W66 is the residue to watch on this target: a broad, flat tryptophan on a strand, with the acids D71 and D72 close by in the binding site. I59 adds a greasy patch, G60, G64 and G73 offer almost no side chain, and E84, D85 and I86 form a loop at the edge. The target is a DUF2442 domain-containing protein from the Terrabacteria group, and the sequence may be just one domain of it.

Target: MTISTSSDALAHPRAATVTVEASSLRVAVEDGREISVPLAWFDWLAKATDDQRRDFTLIGGGAGIWWEALDDGISVPRLFGLPEDI

The binder was a nanobody, numbered straight along the chain rather than by an antibody scheme.

Starting binder: QVQLQESGGGLVQPGGSLRLSCAASGFTISNYNMRWYRQAPGEEREFVAFIVKHHGLLNYADSVKGRFTISRDNGKNTLYLQMNSLKPEDTAVYFCVARLPSGGYSWGQGTQVTVSS

Predicted complex (target, then binder):
Amino acid sequence: MTISTSSDALAHPRAATVTVEASSLRVAVEDGREISVPLAWFDWLAKATDDQRRDFTLIGGGAGIWWEALDDGISVPRLFGLPEDI
Amino acid sequence: QVQLQESGGGLVQPGGSLRLSCAASGFTISNYNMRWYRQAPGEEREFVAFIVKHHGLLNYADSVKGRFTISRDNGKNTLYLQMNSLKPEDTAVYFCVARLPSGGYSWGQGTQVTVSS
């Protein structure tokens, strides 16, 4: 039995739930962590309408949050100060 | 003037590999969302993969995930598509695509990939 699996999961966070709030983006990660960041960090998202902000998909198994209509996205590992991954 | 020039296409047997290149001129590739699309005869253009400007977030079509890898070399201003484990259904013209600031797209001329025994 190996016990390194949860350490690998912490290094490769994947979004389970993404919630767009009035001024923030809340991301619940599959490993149990949660982070909330200002929408203003992402000017392309901050300029968008509420409907556009909510129209996202998860990509790379949750490694990314993608807004097709805005042609941009957010790396989930990068929110935690980690290198981007797939 | 923005230009994209694909190369590296060819005839390959099933299970083989090819590496496509897309040389960009007239703009700095890392400042733009870049994509690969493909089009088989009689079909609509199909998304293959993208890489997002600056931070490099990646995405792949389900049909190529695990077999294809998109990358860029900012020093050479070149986009790549490494295609492994090629199948006959991968036969298509492959296009390098940049999303312009105007909201439009700039397309390369395409490079033919043929997977056949």

Nothing here was measured: the structures are predicted, and each effect on binding is a computed judgement from how a structure prediction model rated the interface. Each round changed the parent, meaning the best design so far.

## Round 1: position 59

The first substitution was N to E at position 59, in CDR2, the second binding loop. The old N packed against the target's I59. For N to E at position 59, the model expected binding to hold, so the parent stayed. E59 still packed against I59, while the binder's F50 and L57 lost their contacts with it. The similar contact at position 59 may be why little changed.

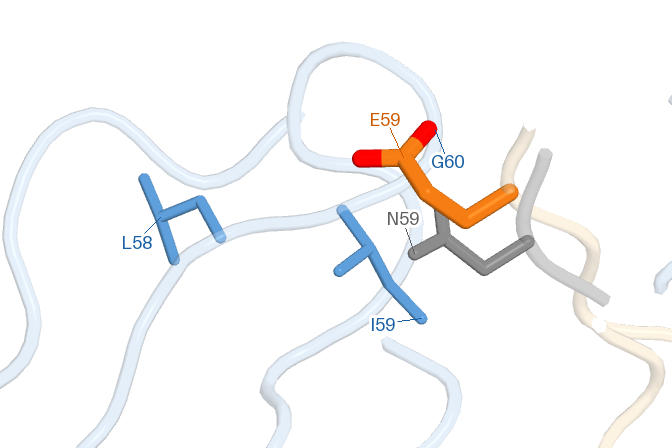
N to E at position 59, with the old side chain in gray, the new one in orange and target residues L58, I59 and G60 in blue. Here and below, any dashes link polar atoms that lie close in one sampled model; the discussion ignores those that don't recur across predictions.

## Round 2: position 57

Next came L to F at position 57, also in CDR2. L57 nestled among the target's I59, G64, G73 and S75. The short version for L to F at position 57: likely worse binding. The parent stayed. The model gave no pose firm enough to read contacts from. With such small target residues around it, the bulkier ring probably lacked room.

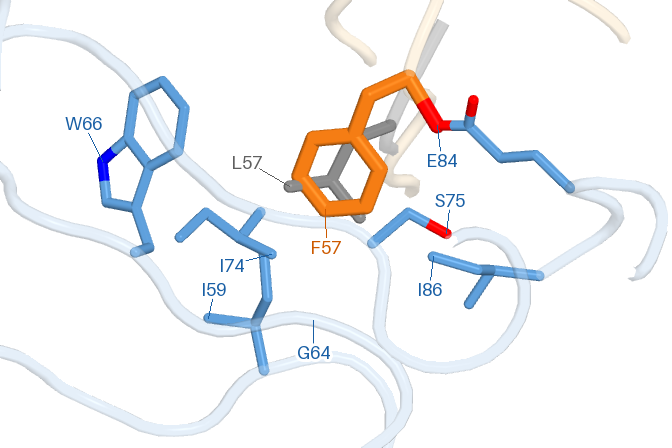
L to F at position 57, drawn with target residues including I59, G64 and S75.

## Round 3: position 58

Next door in CDR2, the substitution was L to V at position 58. L58 had packed against I86 on the target's edge loop. L to V at position 58 probably made no difference to binding, and the parent was kept. The shorter V58 only grazed I59, which suggests the original greasy contact was contributing little.

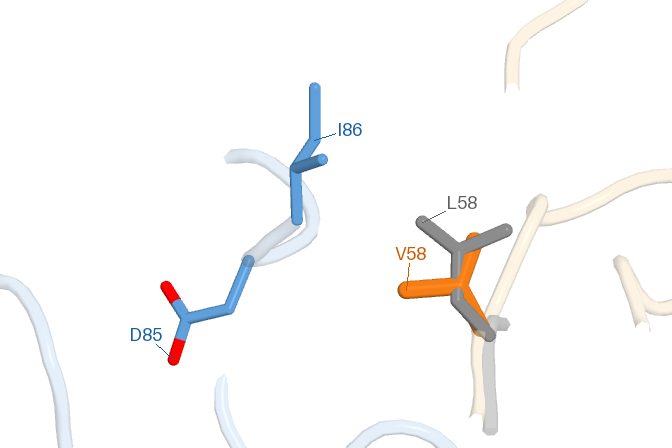
L to V at position 58, beside target residues D85 and I86.

## Round 4: position 33

The fourth round moved to CDR1, the first binding loop, with N to Y at position 33. N33 packed against D71 and hydrogen-bonded to both its side chain and its backbone. For N to Y at position 33, the model expected binding to fall a long way. The parent stayed. The predicted pose was too uncertain to show what Y33 touched, but its much larger side chain may not have fitted.

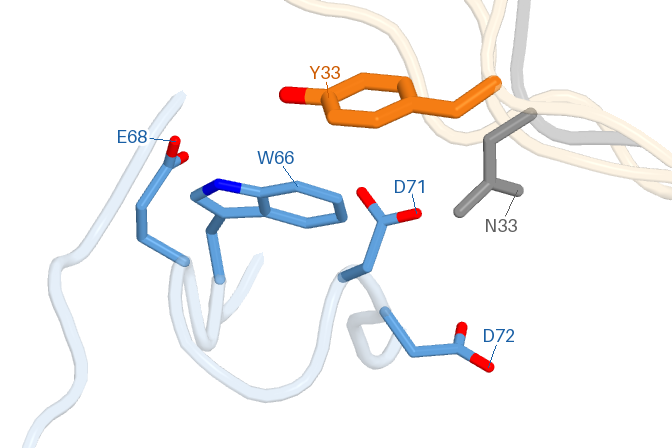
N to Y at position 33, near target residues W66, E68, D71 and D72.

## Round 5: position 99

In CDR3, the third loop, the substitution was R to L at position 99. R99 packed against D71 and formed a salt bridge with it. The short version for R to L at position 99: likely worse binding. The parent was unchanged. No trustworthy pose emerged. Leucine has no charge to offer an aspartate, a plausible reason for the predicted drop.

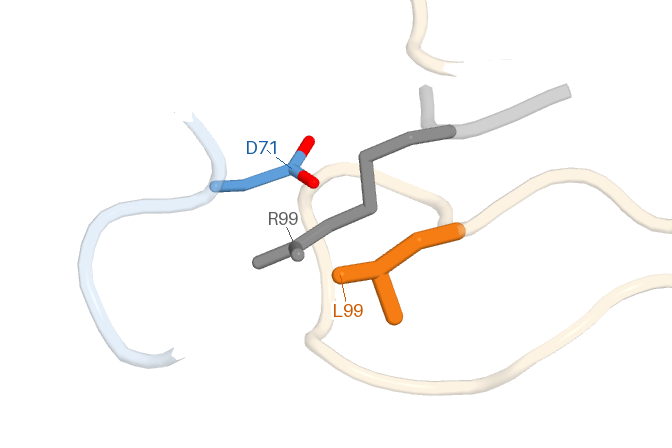
R to L at position 99, facing target residue D71.

## Round 6: positions 31, 56 and 59

Three substitutions arrived together: N to S at position 31 in CDR1, and G to N at position 56 and N to E at position 59 in CDR2. N31 had no steady contact, G56 gave a backbone hydrogen bond to E84, and N59 packed against I59. The trio of N31 to S, G56 to N and N59 to E was predicted to improve binding, and it became the new parent.

S31 still touched nothing steadily, and N56 kept the backbone bond. E59 kept I59 and added a side-chain hydrogen bond to the backbone of G60. Elsewhere, N33 reached W66 and K53 reached D71 and D72, while R35 lost its salt bridge with D71. E59 alone had made no predicted difference earlier, but the credit can't be divided among the three.

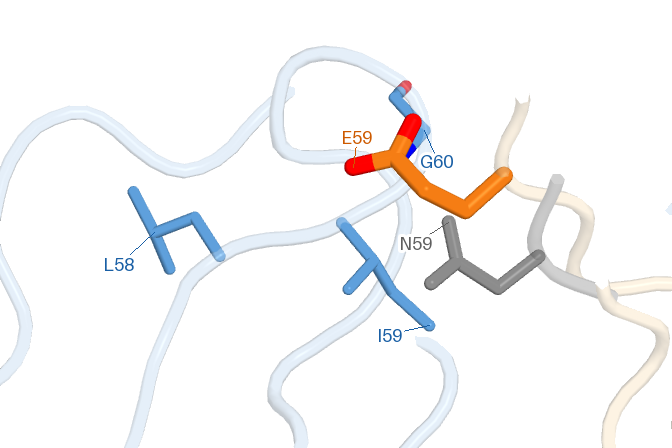
N to E at position 59, with target residues L58, I59 and G60.

## Round 7: position 55

On the new parent, the substitution was H to R at position 55 in CDR2. H55 packed against S75, R78 and E84, and hydrogen-bonded to E84. For H to R at position 55, the model expected binding to fall. The parent stayed. R55 did gain a salt bridge with E84, but lost S75 and R78. Placing another positive charge near the target's R78 may have been unwelcome.

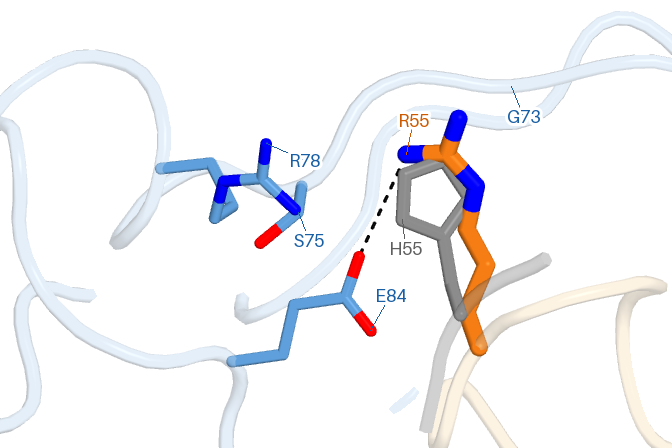
H to R at position 55, with target residues G73, S75, R78 and E84.

## Round 8: position 33

Back in CDR1, the substitution was N to K at position 33. N33 now packed against W66 and hydrogen-bonded to the side chain and backbone of D71. The short version for N to K at position 33: likely much worse binding. The parent was retained. No reliable contacts could be assigned to K33. Its positive charge should suit D71, so its length is the likelier problem.

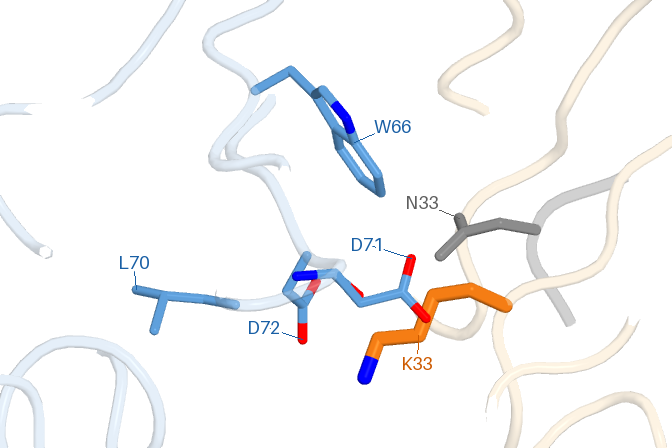
N to K at position 33, near target residues W66, L70, D71 and D72.

## Round 9: position 59

This substitution was E to Q at position 59, removing a charge but barely altering size. E59 packed against I59 and hydrogen-bonded to the backbone of G60. E to Q at position 59 probably impaired binding, so the parent stayed. Q59 kept I59 but lost the G60 bond, a likely part of the predicted cost. A new contact between N56 and I86 evidently didn't compensate.

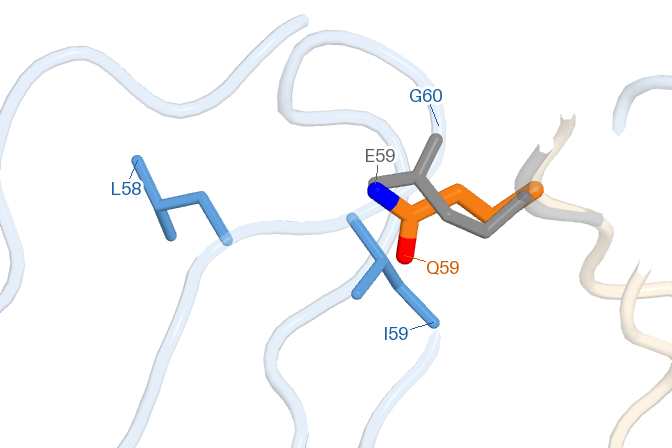
E to Q at position 59, with target residues L58, I59 and G60.

## Round 10: position 50

In CDR2, F to L at position 50 replaced an aromatic ring that packed against W66. For F to L at position 50, the model expected binding to fall. The parent held its place. L50 still touched W66, but without a ring to set against the tryptophan, which may have weakened the packing. K53 also lost its contacts with D71 and D72, while N56 gained a hydrogen bond to the backbone of D85.

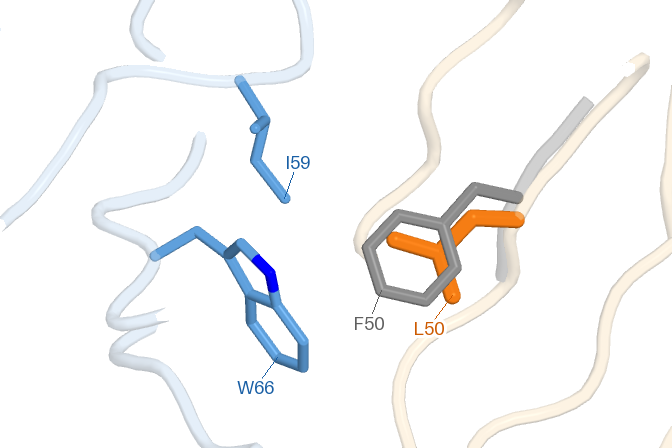
F to L at position 50, against target residues I59 and W66.

## Round 11: position 33

Position 33 came up again, now with N to T. N33 packed against W66 and hydrogen-bonded to D71's side chain and backbone. The short version for N to T at position 33: likely better binding. This became the parent. T33 kept W66 and the bond to D71's side chain, but not the one to its backbone. K53 now formed a salt bridge with D71 instead of D72, and F50 regained I59. Threonine is compact and can still hydrogen-bond, which probably suits this spot.

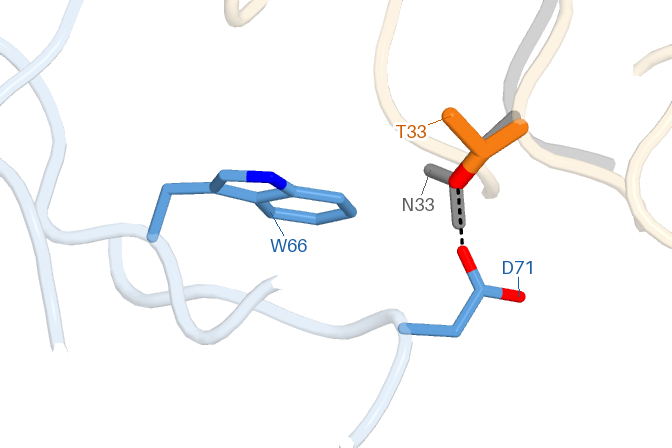
N to T at position 33, with target residues W66 and D71.

## Round 12: positions 33, 50 and 59

Three substitutions were combined: T to R at position 33, F to H at position 50 and E to W at position 59. T33 touched W66 and D71, F50 packed against I59 and W66, and E59 packed against I59. The set of T33 to R, F50 to H and E59 to W probably impaired binding badly, and the parent remained. The model couldn't place the new side chains with confidence. R33 is long, like the K tried there before, but the three effects can't be separated.

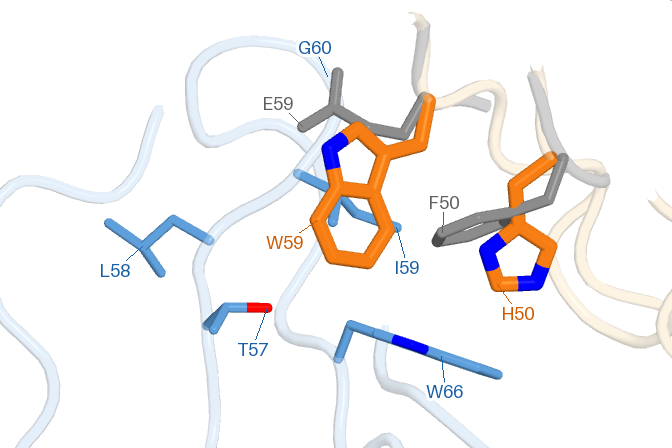
F to H at position 50 and E to W at position 59, laid onto the earlier design's pose beside target residues including I59, G60 and W66.

## Round 13: positions 50, 52 and 53

Another CDR2 trio followed: F to L at position 50, V to W at position 52 and K to L at position 53. F50 packed against I59 and W66, and V52 against W66. K53 packed against D71 and D72, with a salt bridge to D71 and a hydrogen bond to its backbone. For F50 to L, V52 to W and K53 to L together, the model expected binding to fall sharply. The parent stayed. The prediction was too unsure to give new contacts. Losing K53's charge beside two acids may have hurt, though the round can't isolate it.

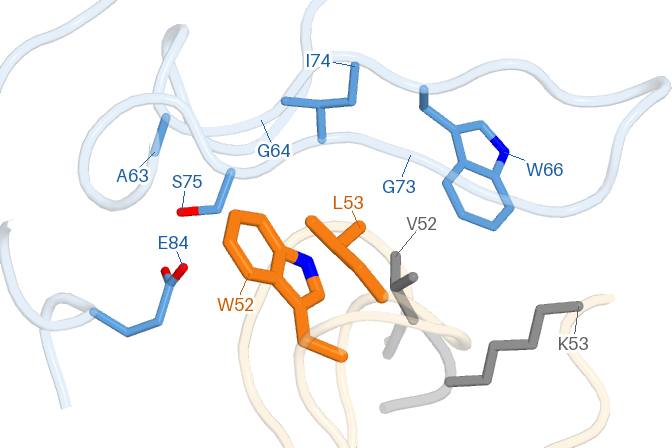
V to W at position 52 and K to L at position 53, among target residues including W66, G73 and S75.

## Round 14: position 35

In CDR1, the substitution was R to Y at position 35. R35 had a salt bridge with E68. The short version for R to Y at position 35: likely better binding. Y35 joined the parent, though it only brushed W66. E59 recovered its hydrogen bond to the backbone of G60 and L57 touched I74, while L58 lost a backbone bond with G60. These contacts don't clearly explain the predicted gain.

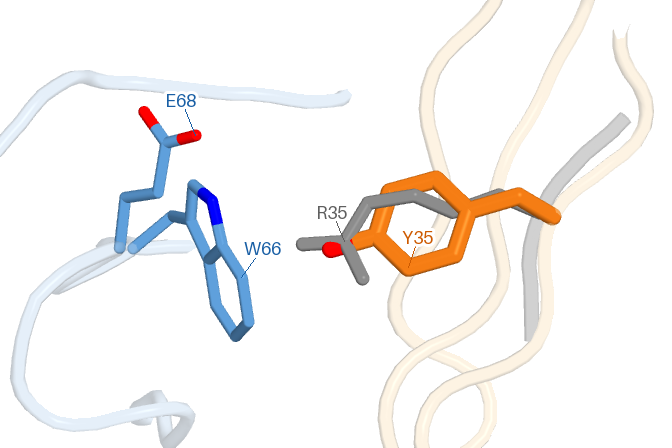
R to Y at position 35, near target residues W66 and E68.

## Round 15: position 58

Position 58 returned with L to R. By now L58 was only skimming I59 and G60. L to R at position 58 was predicted to improve binding, and R58 was carried forward. Its side chain hydrogen-bonded to the backbone of I86, and its backbone bonded with that of G60. A long polar side chain can make that I86 bond where leucine can't, a likely source of the predicted gain.

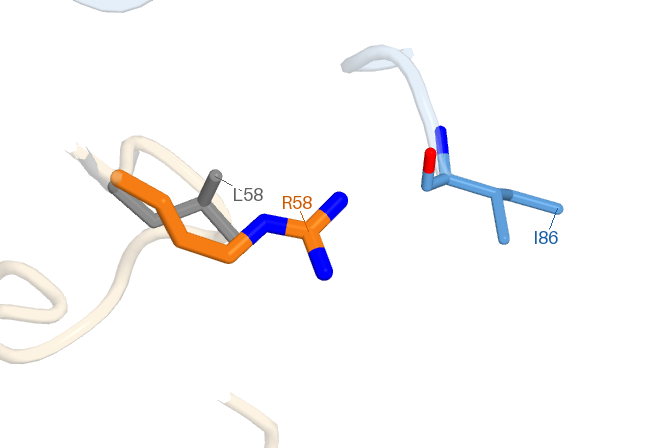
L to R at position 58, reaching toward target residue I86.

## Round 16: position 57

The substitution here was L to R at position 57. L57 packed against A63, G64 and S75. For L to R at position 57, the model expected binding to fall a long way, so the parent stayed. R57's contacts couldn't be read reliably. A long, charged side chain probably sits poorly among such small neighbors.

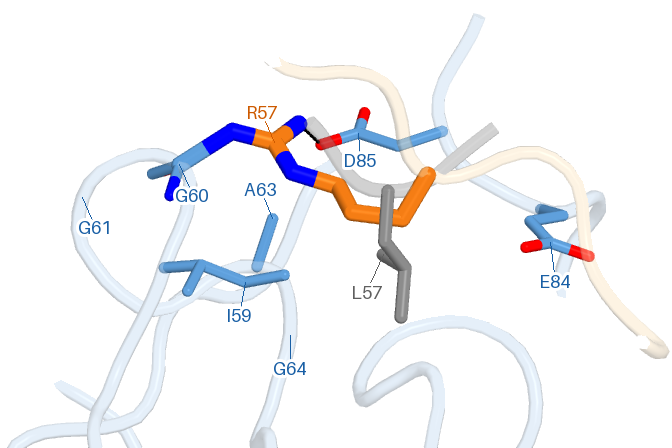
L to R at position 57, around target residues including A63, G64 and E84.

## Round 17: position 53

K to V at position 53 put one CDR2 change on its own. K53 packed against D71, formed a salt bridge with it and hydrogen-bonded to its backbone. The short version for K to V at position 53: likely much worse binding. The parent was kept. No dependable pose came back, but valine can't replace lysine's charge, which probably explains much of the predicted loss.

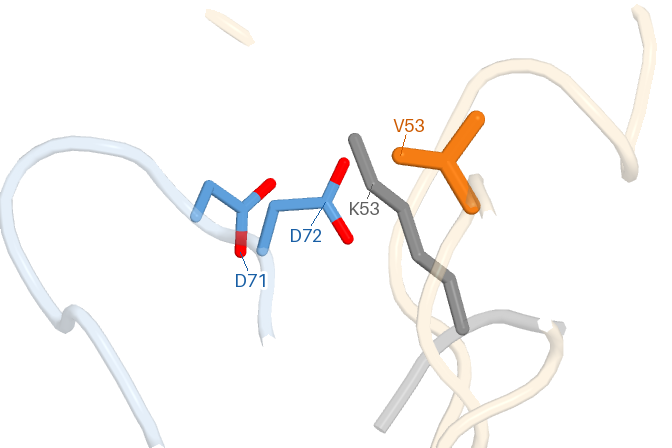
K to V at position 53, beside target residues D71 and D72.

## Round 18: positions 35, 50 and 58

This round joined Y to P at position 35, F to W at position 50 and R to S at position 58. Y35 brushed W66, F50 packed against I59 and W66, and R58 bonded with G60 and I86. The combination of Y35 to P, F50 to W and R58 to S probably impaired binding badly, leaving the parent in place. P35 had no steady contact, W50 kept only W66, and S58 merely grazed G60. T33 also lost W66 and D71. R99 gained a salt bridge with E68, yet the lost contacts probably mattered more. Which substitution did the damage is unknown.

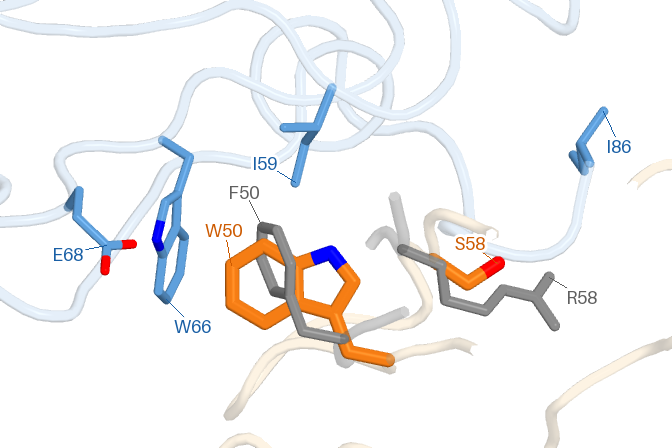
F to W at position 50 and R to S at position 58, with target residues I59, W66, E68 and I86.

## The design at the end

The parent after round 15 was the best overall, predicted to bind far better than the start. It carries S31, T33, Y35, N56, R58 and E59.

Final binder: QVQLQESGGGLVQPGGSLRLSCAASGFTISSYTMYWYRQAPGEEREFVAFIVKHHNLREYADSVKGRFTISRDNGKNTLYLQMNSLKPEDTAVYFCVARLPSGGYSWGQGTQVTVSS

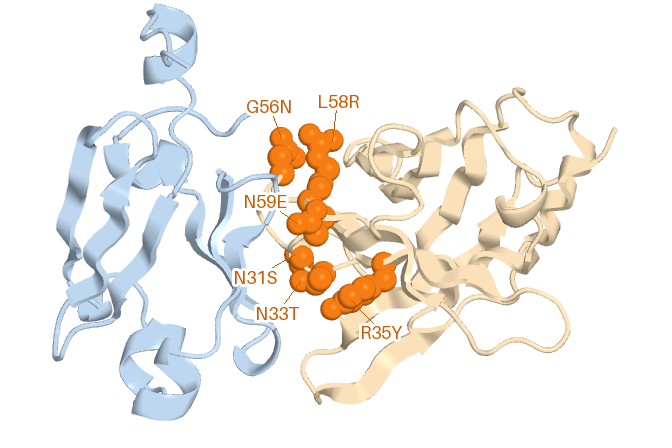
The whole final complex, with the target in pale blue, the binder in pale orange and the side chains that differ from the start as orange spheres.

## What this target wants from a binder

Around W66 and I59, the predictions favor an aromatic F at position 50. L alone was predicted to be worse, while H and W were tried only in groups that were predicted to fall. V52 also packs against W66, and W there was likewise tested only in company.

Facing the acids, they favor positive charge at positions 53 and 99, but a compact, polar residue at position 33. There T was preferred to N, and Y and K were each predicted to be far worse. So an acid nearby doesn't mean every position wants a lysine.

At position 57 the predictions favor leucine; avoid the larger F and R. At the edge, H55 was favored over R, and R58 over L, with V about equal to L. E59 is a softer call: it matched N at the start, then beat Q in a later parent. Y35 was favored over R for reasons the contacts leave open, and the separate value of S31 and N56 was never tested.